Minibinder variants against bacterial aminodeoxychorismate synthase

A histidine near the end of a helix sits in the middle of this site on bacterial aminodeoxychorismate synthase, with a glutamate beside it and nonpolar patches on either side.

Target sequence: MMLLIDNYDSFTFNLARYFRELGEDVQVVRNDAITLPEIAHLQPDRLVISPGPCSPDEAGISLSAIEHFAGRLPILGVCLGYQAMGQVFGAKVVRARQVMHGKTSEVFHQANPLFEGIASPFTATRYHSLVLAPDSLPDEIEVLAWTQNEEALDEIMAIRHRQLPMFGVQFHPESVLTQSGHQILKNFLTLTT

Starting minibinder, 63 residues: DLYRYLYTLAKLMVRRIRKFEEAGSEGREKLKKYLKEKFEFIKTFPEEERKIFMKLFRKLMAQ

In silico complex, binder last:
């Protein structure tokens, strides 16, 4: 079963629904309704950290869960969960140059397994005021996708850990306006089998 | 595999501790809560795993 930590996000049900449509058994629990020992006792096959308001520091168990289960089970972070994952490994969470409130952007990537079968660029929905600072990424974190400004990297949109089965996306794959959202989530499942 | 996991956990905890220490008095209060939560979970590890973890953690903290 997949455990989805809900950071009190309006779209958590849609993220859970997308994974269920892909054949996953999804259990949703709020970020303040479960402890680390309880997560361990559930024996999830995968952990997903949802979008949510505020910063990673206000996301309940999200930071601790990423820390404790890094290398023990596959983890996907979405939006706030992506920021929390970056922060756990030492990246800095900073204010975005422009707040994104339901806008779409073109997301670029180069031939990596998370985006297998996905166009570059593709259109994705963004709901965030925070980003990972590009110059703050530690060596163990690889950039998988980004937005561009005048053909240069503007904001990071996806990361992975170079060795552990840990992936994060800044955009919302569960939005109807995101191209290939199901395929991106399916790629995460395939990569972590 | 177990060793890689325990090493990763120790390394992430040391990083978090050092970040809290850099944040002054507010960081000190957060550090106390963090250590309590983390060591309560680590106490649930099998004794051999806990010994390996503590050896790694002490070594990394000393650096």
């Amino acid at each position: 079963m997949m455990l989805l930590i809900d950071n009190y996000d309006s779209f958590t049900f849609n993220l859970a629904r997308y994974f269920r449509e892909l054949g996953e058994d999804v259990q949703v629990v709020r970020n303040d309704a479960i402890t680390l020992p309880e997560i361990a006792h559930l024996q999830p096959d995968r952990l997903v950290i949802s979008p949510g308001p505020c910063s990673p520091d206000e996301a309940g168990i999200s930071l601790s869960a990423i820390e404790h289960f890094a290398g023990r089970l596959p983890i996907l972070g979405v939006c706030l969960g992506y920021q929390a994952m970056g922060q756990v490994f030492g990246a800095k969470v900073v204010r975005a140059r422009q707040v994104m409130h339901g806008k779409t952007s073109e997301v670029f990537h180069q031939a990596n397994p998370l985006f297998e079968g996905i166009a570059s660029p593709f259109t994705a929905t963004r709901y965030h005021s925070l980003v990972l600072a590009p110059d703050s990424l530690p060596d163990e974190i690889e950039v998988l996708a980004w937005t561009q400004n005048e053909e240069a990297l503007d904001e990071i949109m996806a990361i992975r850990h170079r060795q552990l089965p840990m992936f994060g996306v800044q955009f919302h794959p569960e939005s109807v306006l995101t191209q290939s959202g199901h395929q991106i989530l399916k790629n995460f499942l395939t990569l972590t089998t | 595999d177990l060793y890689r996991y325990l090493y990763t956990l120790a390394k992430l905890m040391v990083r978090r501790i050092r970040k809290f220490e850099e944040a002054g008095s507010e960081g000190r209060e957060k550090l106390k809560k963090y250590l309590k939560e983390k060591f309560e979970f680590i106490k649930t590890f099998p004794e051999e795993e806990r010994k390996i973890f503590m050896k790694l953690f002490r070594k990394l903290m000393a650096q």

Every verdict on binding here comes from a prediction of the interface, so structures and outcomes alike are computed, not measured.

In binder helix 1, Y5 hydrogen-bonds to the backbone of target H68, L9 rests against that histidine, and L12 lies on target E67, V88 and F89. Binder K11 and R16 form salt bridges with target E140 and E67, respectively. Helix 2 contributes Y34, K38 and F41. Each variant mutates the reference, meaning the best binder so far, and is compared with it.

1. On the matter of Y34E, predicted binding suffers greatly. In the reference, Y34 on helix 2 lies against target E67 and hydrogen-bonds to it. Glutamate removes the ring and would put one negative charge beside another, a plausible reason why the variant cannot be placed reliably on the target. Y34 stays.

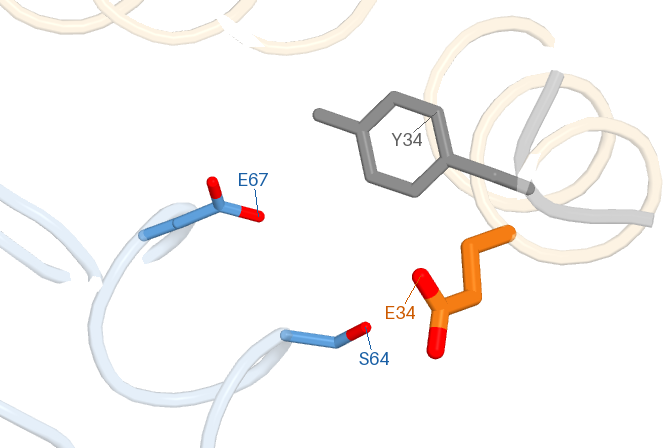
Y34E beside target S64 and E67, with the old side chain gray, the new one orange and target residues blue. In every panel, a dashed line is a polar contact in that particular model; some don't hold up in repeat predictions, and the text doesn't count them.

2. For Y5W+E37H, modelled binding deteriorates relative to the reference. Originally, binder Y5 bonds to the backbone of target H68 and leans on R72, while binder E37 grazes target S64. The variant docks differently, with W5 against target C54 and L130, and H37 hydrogen-bonded to target D57. The larger indole may not fit where tyrosine does, but the two mutations cannot be judged separately. Neither is kept.

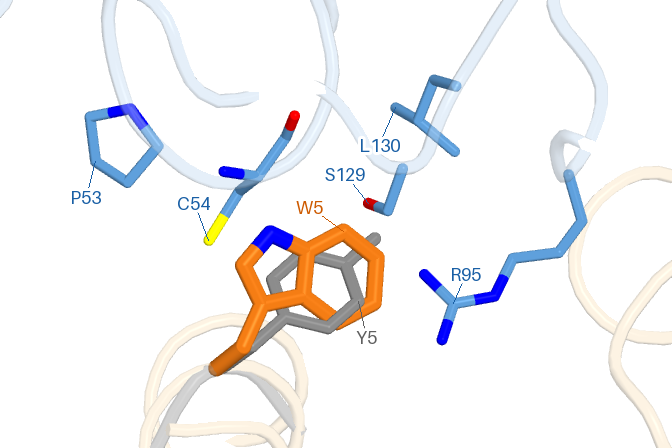
Y5W with target P53, C54, R95, S129 and L130, the old binder laid onto the new pose.

3. Under E37D, predicted binding is essentially unaffected. The helix 2 glutamate only brushes target S64, and the shorter aspartate keeps the charge without a consistent partner. There seems to be little to lose here, and the reference stands.

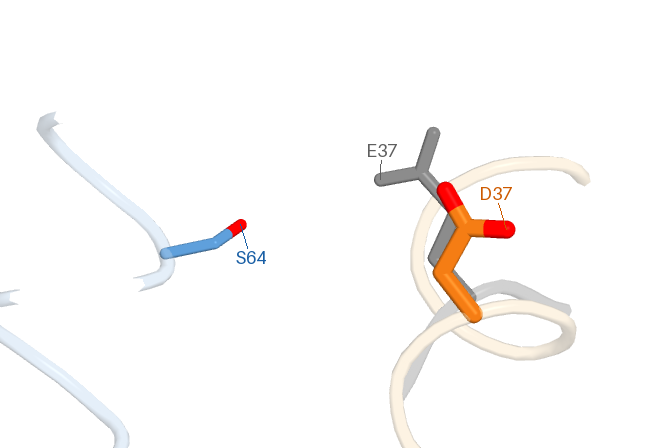
E37D near target S64.

4. R15V has a roughly neutral effect on computed binding. R15 on helix 1 lies along target F89 and G90, whereas the short valine makes no lasting contact. That packing appears dispensable in this design. The reference retains R15.

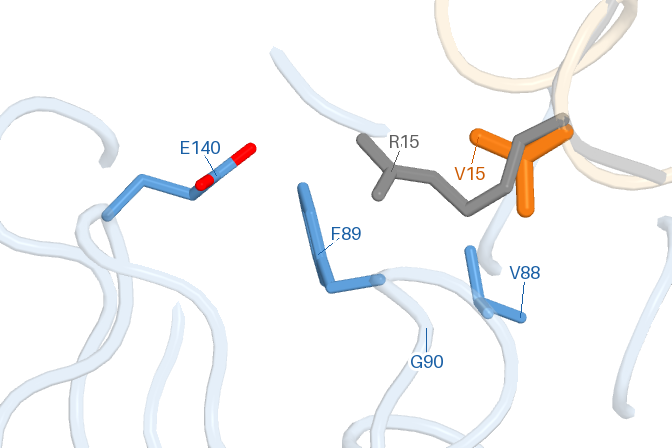
R15V with target V88, F89, G90 and E140.

5. In the K11R variant, predicted recognition of the target is improved over the reference. Both side chains form a salt bridge from helix 1 to target E140, and binder R15 now also hydrogen-bonds to the backbone of target Q87. Arginine's broad guanidinium may meet the carboxylate with better geometry and help settle the helix. K11R is carried forward.

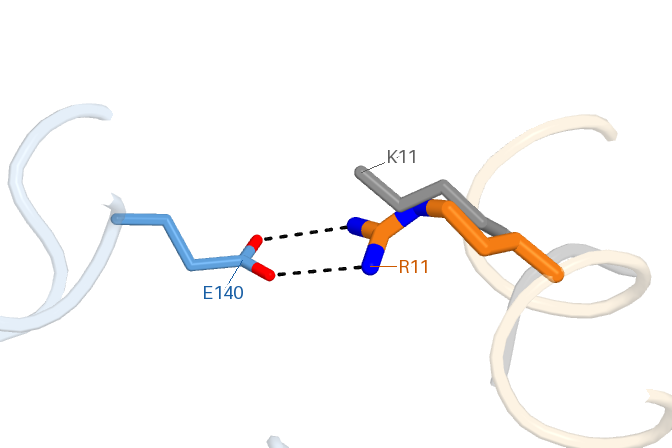
K11R opposite target E140.

6. With R4Y+Y34K, expected binding suffers badly. Binder R4 only skims target Q163 and L164 in the reference, while Y34 engages target E67. The variant has no dependable bound arrangement. Lysine's charge should suit E67, so losing the tyrosine ring and hydroxyl is a plausible cause, although R4Y may contribute. Both are dropped.

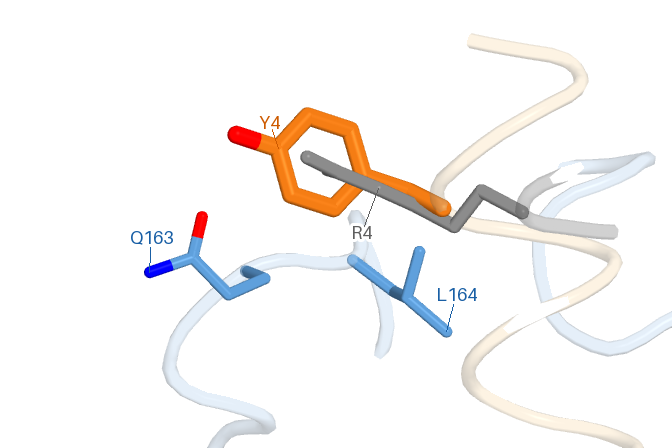
R4Y near target Q163 and L164.

7. For Y34S, predicted binding deteriorates sharply against the reference, and no convincing complex emerges. Serine retains a hydroxyl but is probably too short to reproduce tyrosine's hydrogen bond and packing with target E67. Taken with the glutamate and lysine variants, this suggests that the position needs the ring's reach and surface, and that charge alone is not the issue. Y34 remains.

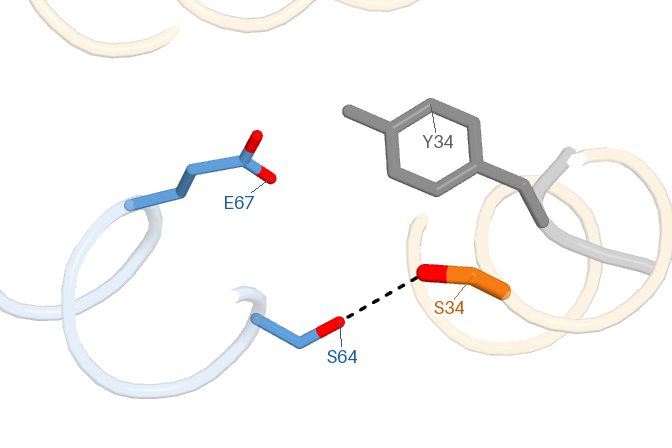
Y34S with target S64 and E67.

8. Under T8L+E40D, modelled binding is better. T8 on helix 1 scarcely reaches target A70 and L164, whereas leucine settles against A70. Binder K38 also picks up packing on target E67, as seen in the starting design. Position 40 on helix 2 has no regular partner before or after. The added nonpolar contact is the likelier explanation, though T8L is not tested alone. Both mutations enter the reference.

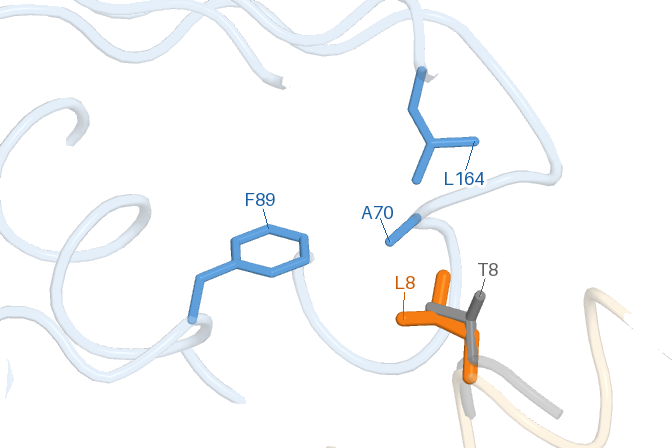
T8L among target A70, F89 and L164.

9. R15Y+R16D+F41I+F45Y is strongly unfavorable for predicted binding. In the reference, R15 contacts target Q87 and G90, and R16 touches target L63, hydrogen-bonds to S64 and pairs with E67. Binder F41 covers target L36, P37, A40 and H68, and the loop residue F45 also meets that histidine. The variant's placement is uncertain. Aspartate near E67 and the missing ring at 41 are both suspects, but no single cause can be assigned. The set is discarded.

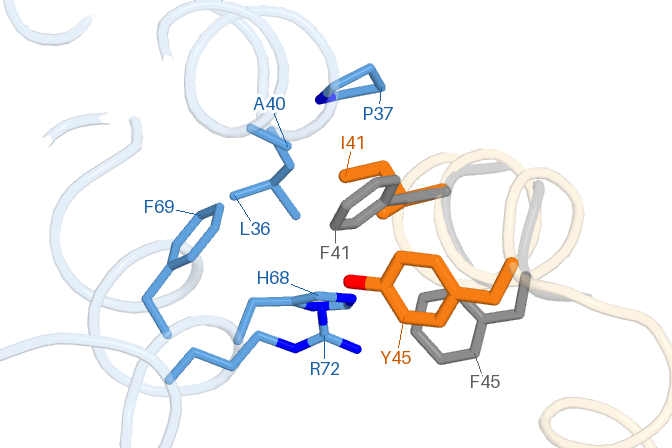
F41I+F45Y laid onto the earlier design's pose, with target L36, P37, A40, H68, F69 and R72.

10. In the R15E variant, computed recognition is far poorer than in the reference. Arginine bonds to the backbone of target Q87 and rests on G90; with glutamate, the binder finds no trustworthy position. Since valine is tolerated in an earlier background, the negative charge may matter more than the loss of arginine, perhaps through repulsion from backbone carbonyls and nearby target E140. R15 stays.

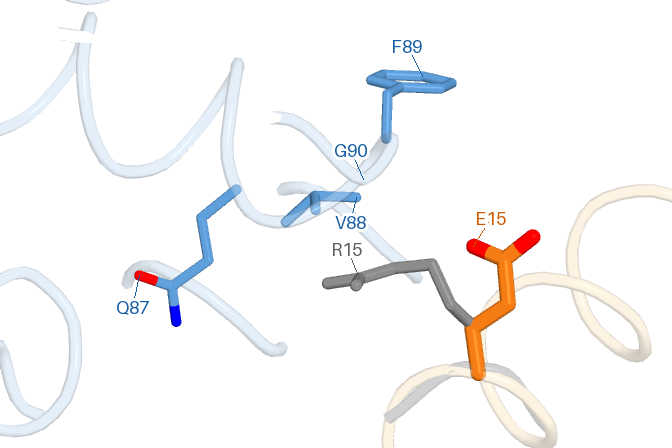
R15E laid onto the earlier design's pose, with target Q87, V88, F89 and G90.

11. On the matter of K38S, predicted binding improves. The helix 2 lysine lies against target L36, S64 and E67, bonds to the S64 backbone and forms a salt bridge with E67. Serine trades all this for a hydrogen bond to target H68. Meanwhile, binder E37, F41 and T44 gain packing against target I61, F69 and P37, respectively. The smaller side chain may let helix 2 seat more snugly, outweighing the lost charge pair. K38S is adopted.

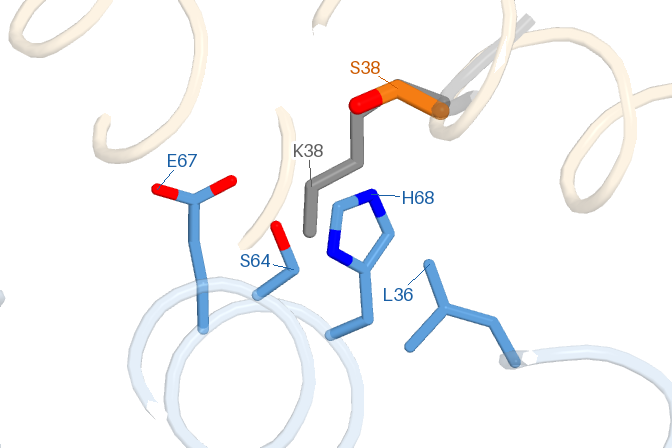
K38S with target L36, S64, E67 and H68.

12. For Y3P+M13V+R50Q+L56F, expected binding improves on the reference. Position 3 on helix 1 and positions 50 and 56 on helix 3 make no sustained target contact in either design. M13 grazes target E67 and H68, and V13 grazes only H68. Elsewhere, binder R16 gains packing on target E67 but loses its bond to S64, binder Y34 gains contact with target H68, and binder T44 leaves target P37. These mixed shifts do not clearly explain the result. All four mutations are kept.

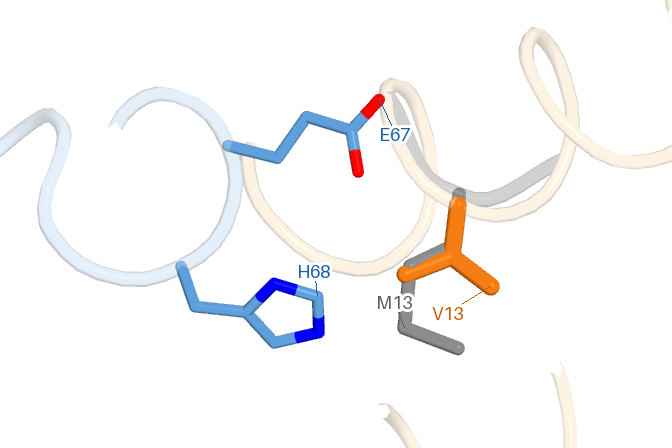
M13V near target E67 and H68.

13. Under L9V, predicted binding is about the same. Both leucine and valine reach from helix 1 to target H68, and binder T44 regains target P37. A smaller aliphatic group seems sufficient but offers no clear advantage, so L9 stays.

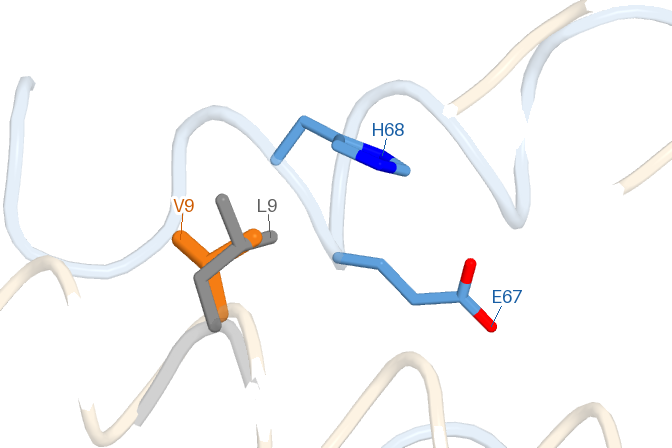
L9V with target E67 and H68.

14. K19I is close to neutral for modelled binding. The helix 1 lysine makes only glancing contact with target Q87, and isoleucine has no stable partner. Binder T44 gains packing on target P37 while binder R15 loses it on target G90. Position 19 looks peripheral, and the reference is unchanged.

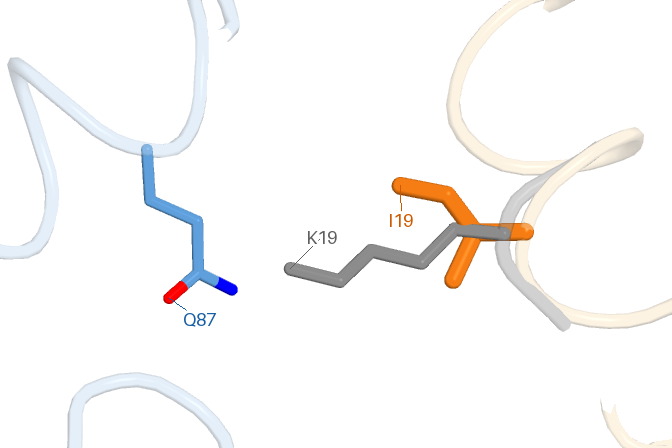
K19I near target Q87.

15. In the F41Y variant, predicted recognition is much poorer than in the reference. F41 on helix 2 nestles among target L36, P37, A40, H68 and F69. Tyrosine adds only a hydroxyl, yet no reliable docking results. This largely nonpolar pocket probably lacks either room or a hydrogen-bond partner for that group. F41 is retained.

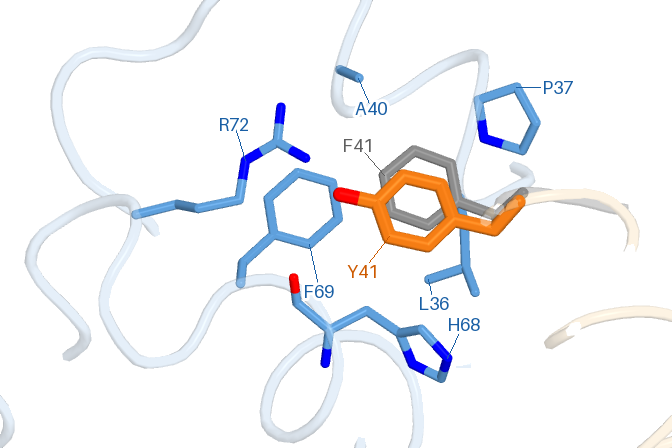
F41Y laid onto the earlier design's pose, with target L36, P37, A40, H68, F69 and R72.

16. With L9I+F41S, computed binding suffers severely. In the reference, L9 meets target H68 and F41 occupies the adjoining pocket, but the variant yields no credible complex. Given the tolerance for valine at 9, the likelier cause is a small, polar serine leaving that pocket empty, although L9I cannot be cleared. Neither is kept.

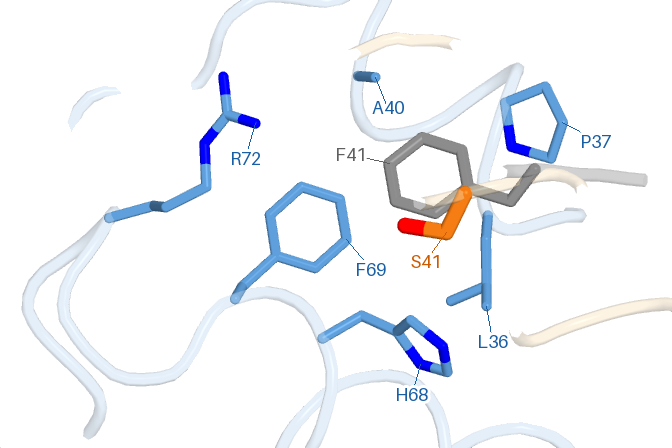
F41S with target L36, P37, A40, H68, F69 and R72.

The best design is variant 12, which carries Y3P+T8L+K11R+M13V+K38S+E40D+R50Q+L56F. It is predicted to bind far better than the start, and its interface is modelled with confidence.

Final sequence: DLPRYLYLLARLVVRRIRKFEEAGSEGREKLKKYLKESFDFIKTFPEEEQKIFMKFFRKLMAQ

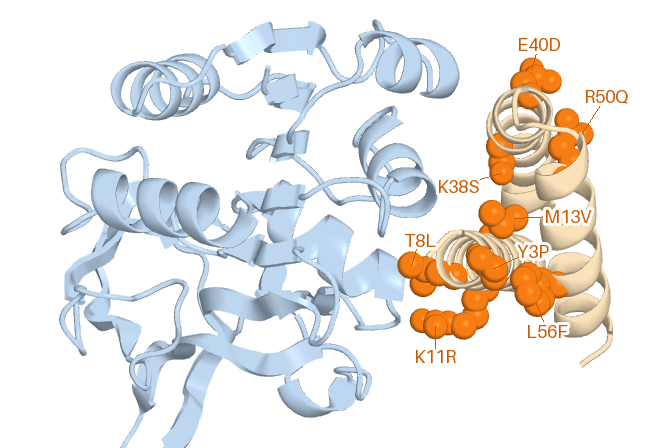
The final complex, with the target pale blue, the binder pale orange and side chains that differ from the start as orange spheres.

For this target, the predictions favor two helices gathered around its E67 and H68. On binder helix 2, the clearest preferences are tyrosine at 34, bonding to target E67 and lying against H68, and phenylalanine at 41, filling the target pocket of L36, P37, A40, H68 and F69. Between them, a small serine at 38 that bonds to the histidine is preferred to lysine.

On helix 1, the predictions favor arginine over lysine at 11, facing target E140. The best design also has aliphatic side chains at 8, 9 and 12, a tyrosine at 5 bonding to the backbone of target H68, and an arginine at 16 paired with target E67. Of these, only position 9 is tested alone, and it accepts valine too. The changes to avoid are a negative charge at 15, a short or charged replacement at 34, and an added hydroxyl or, probably, a smaller side chain at 41.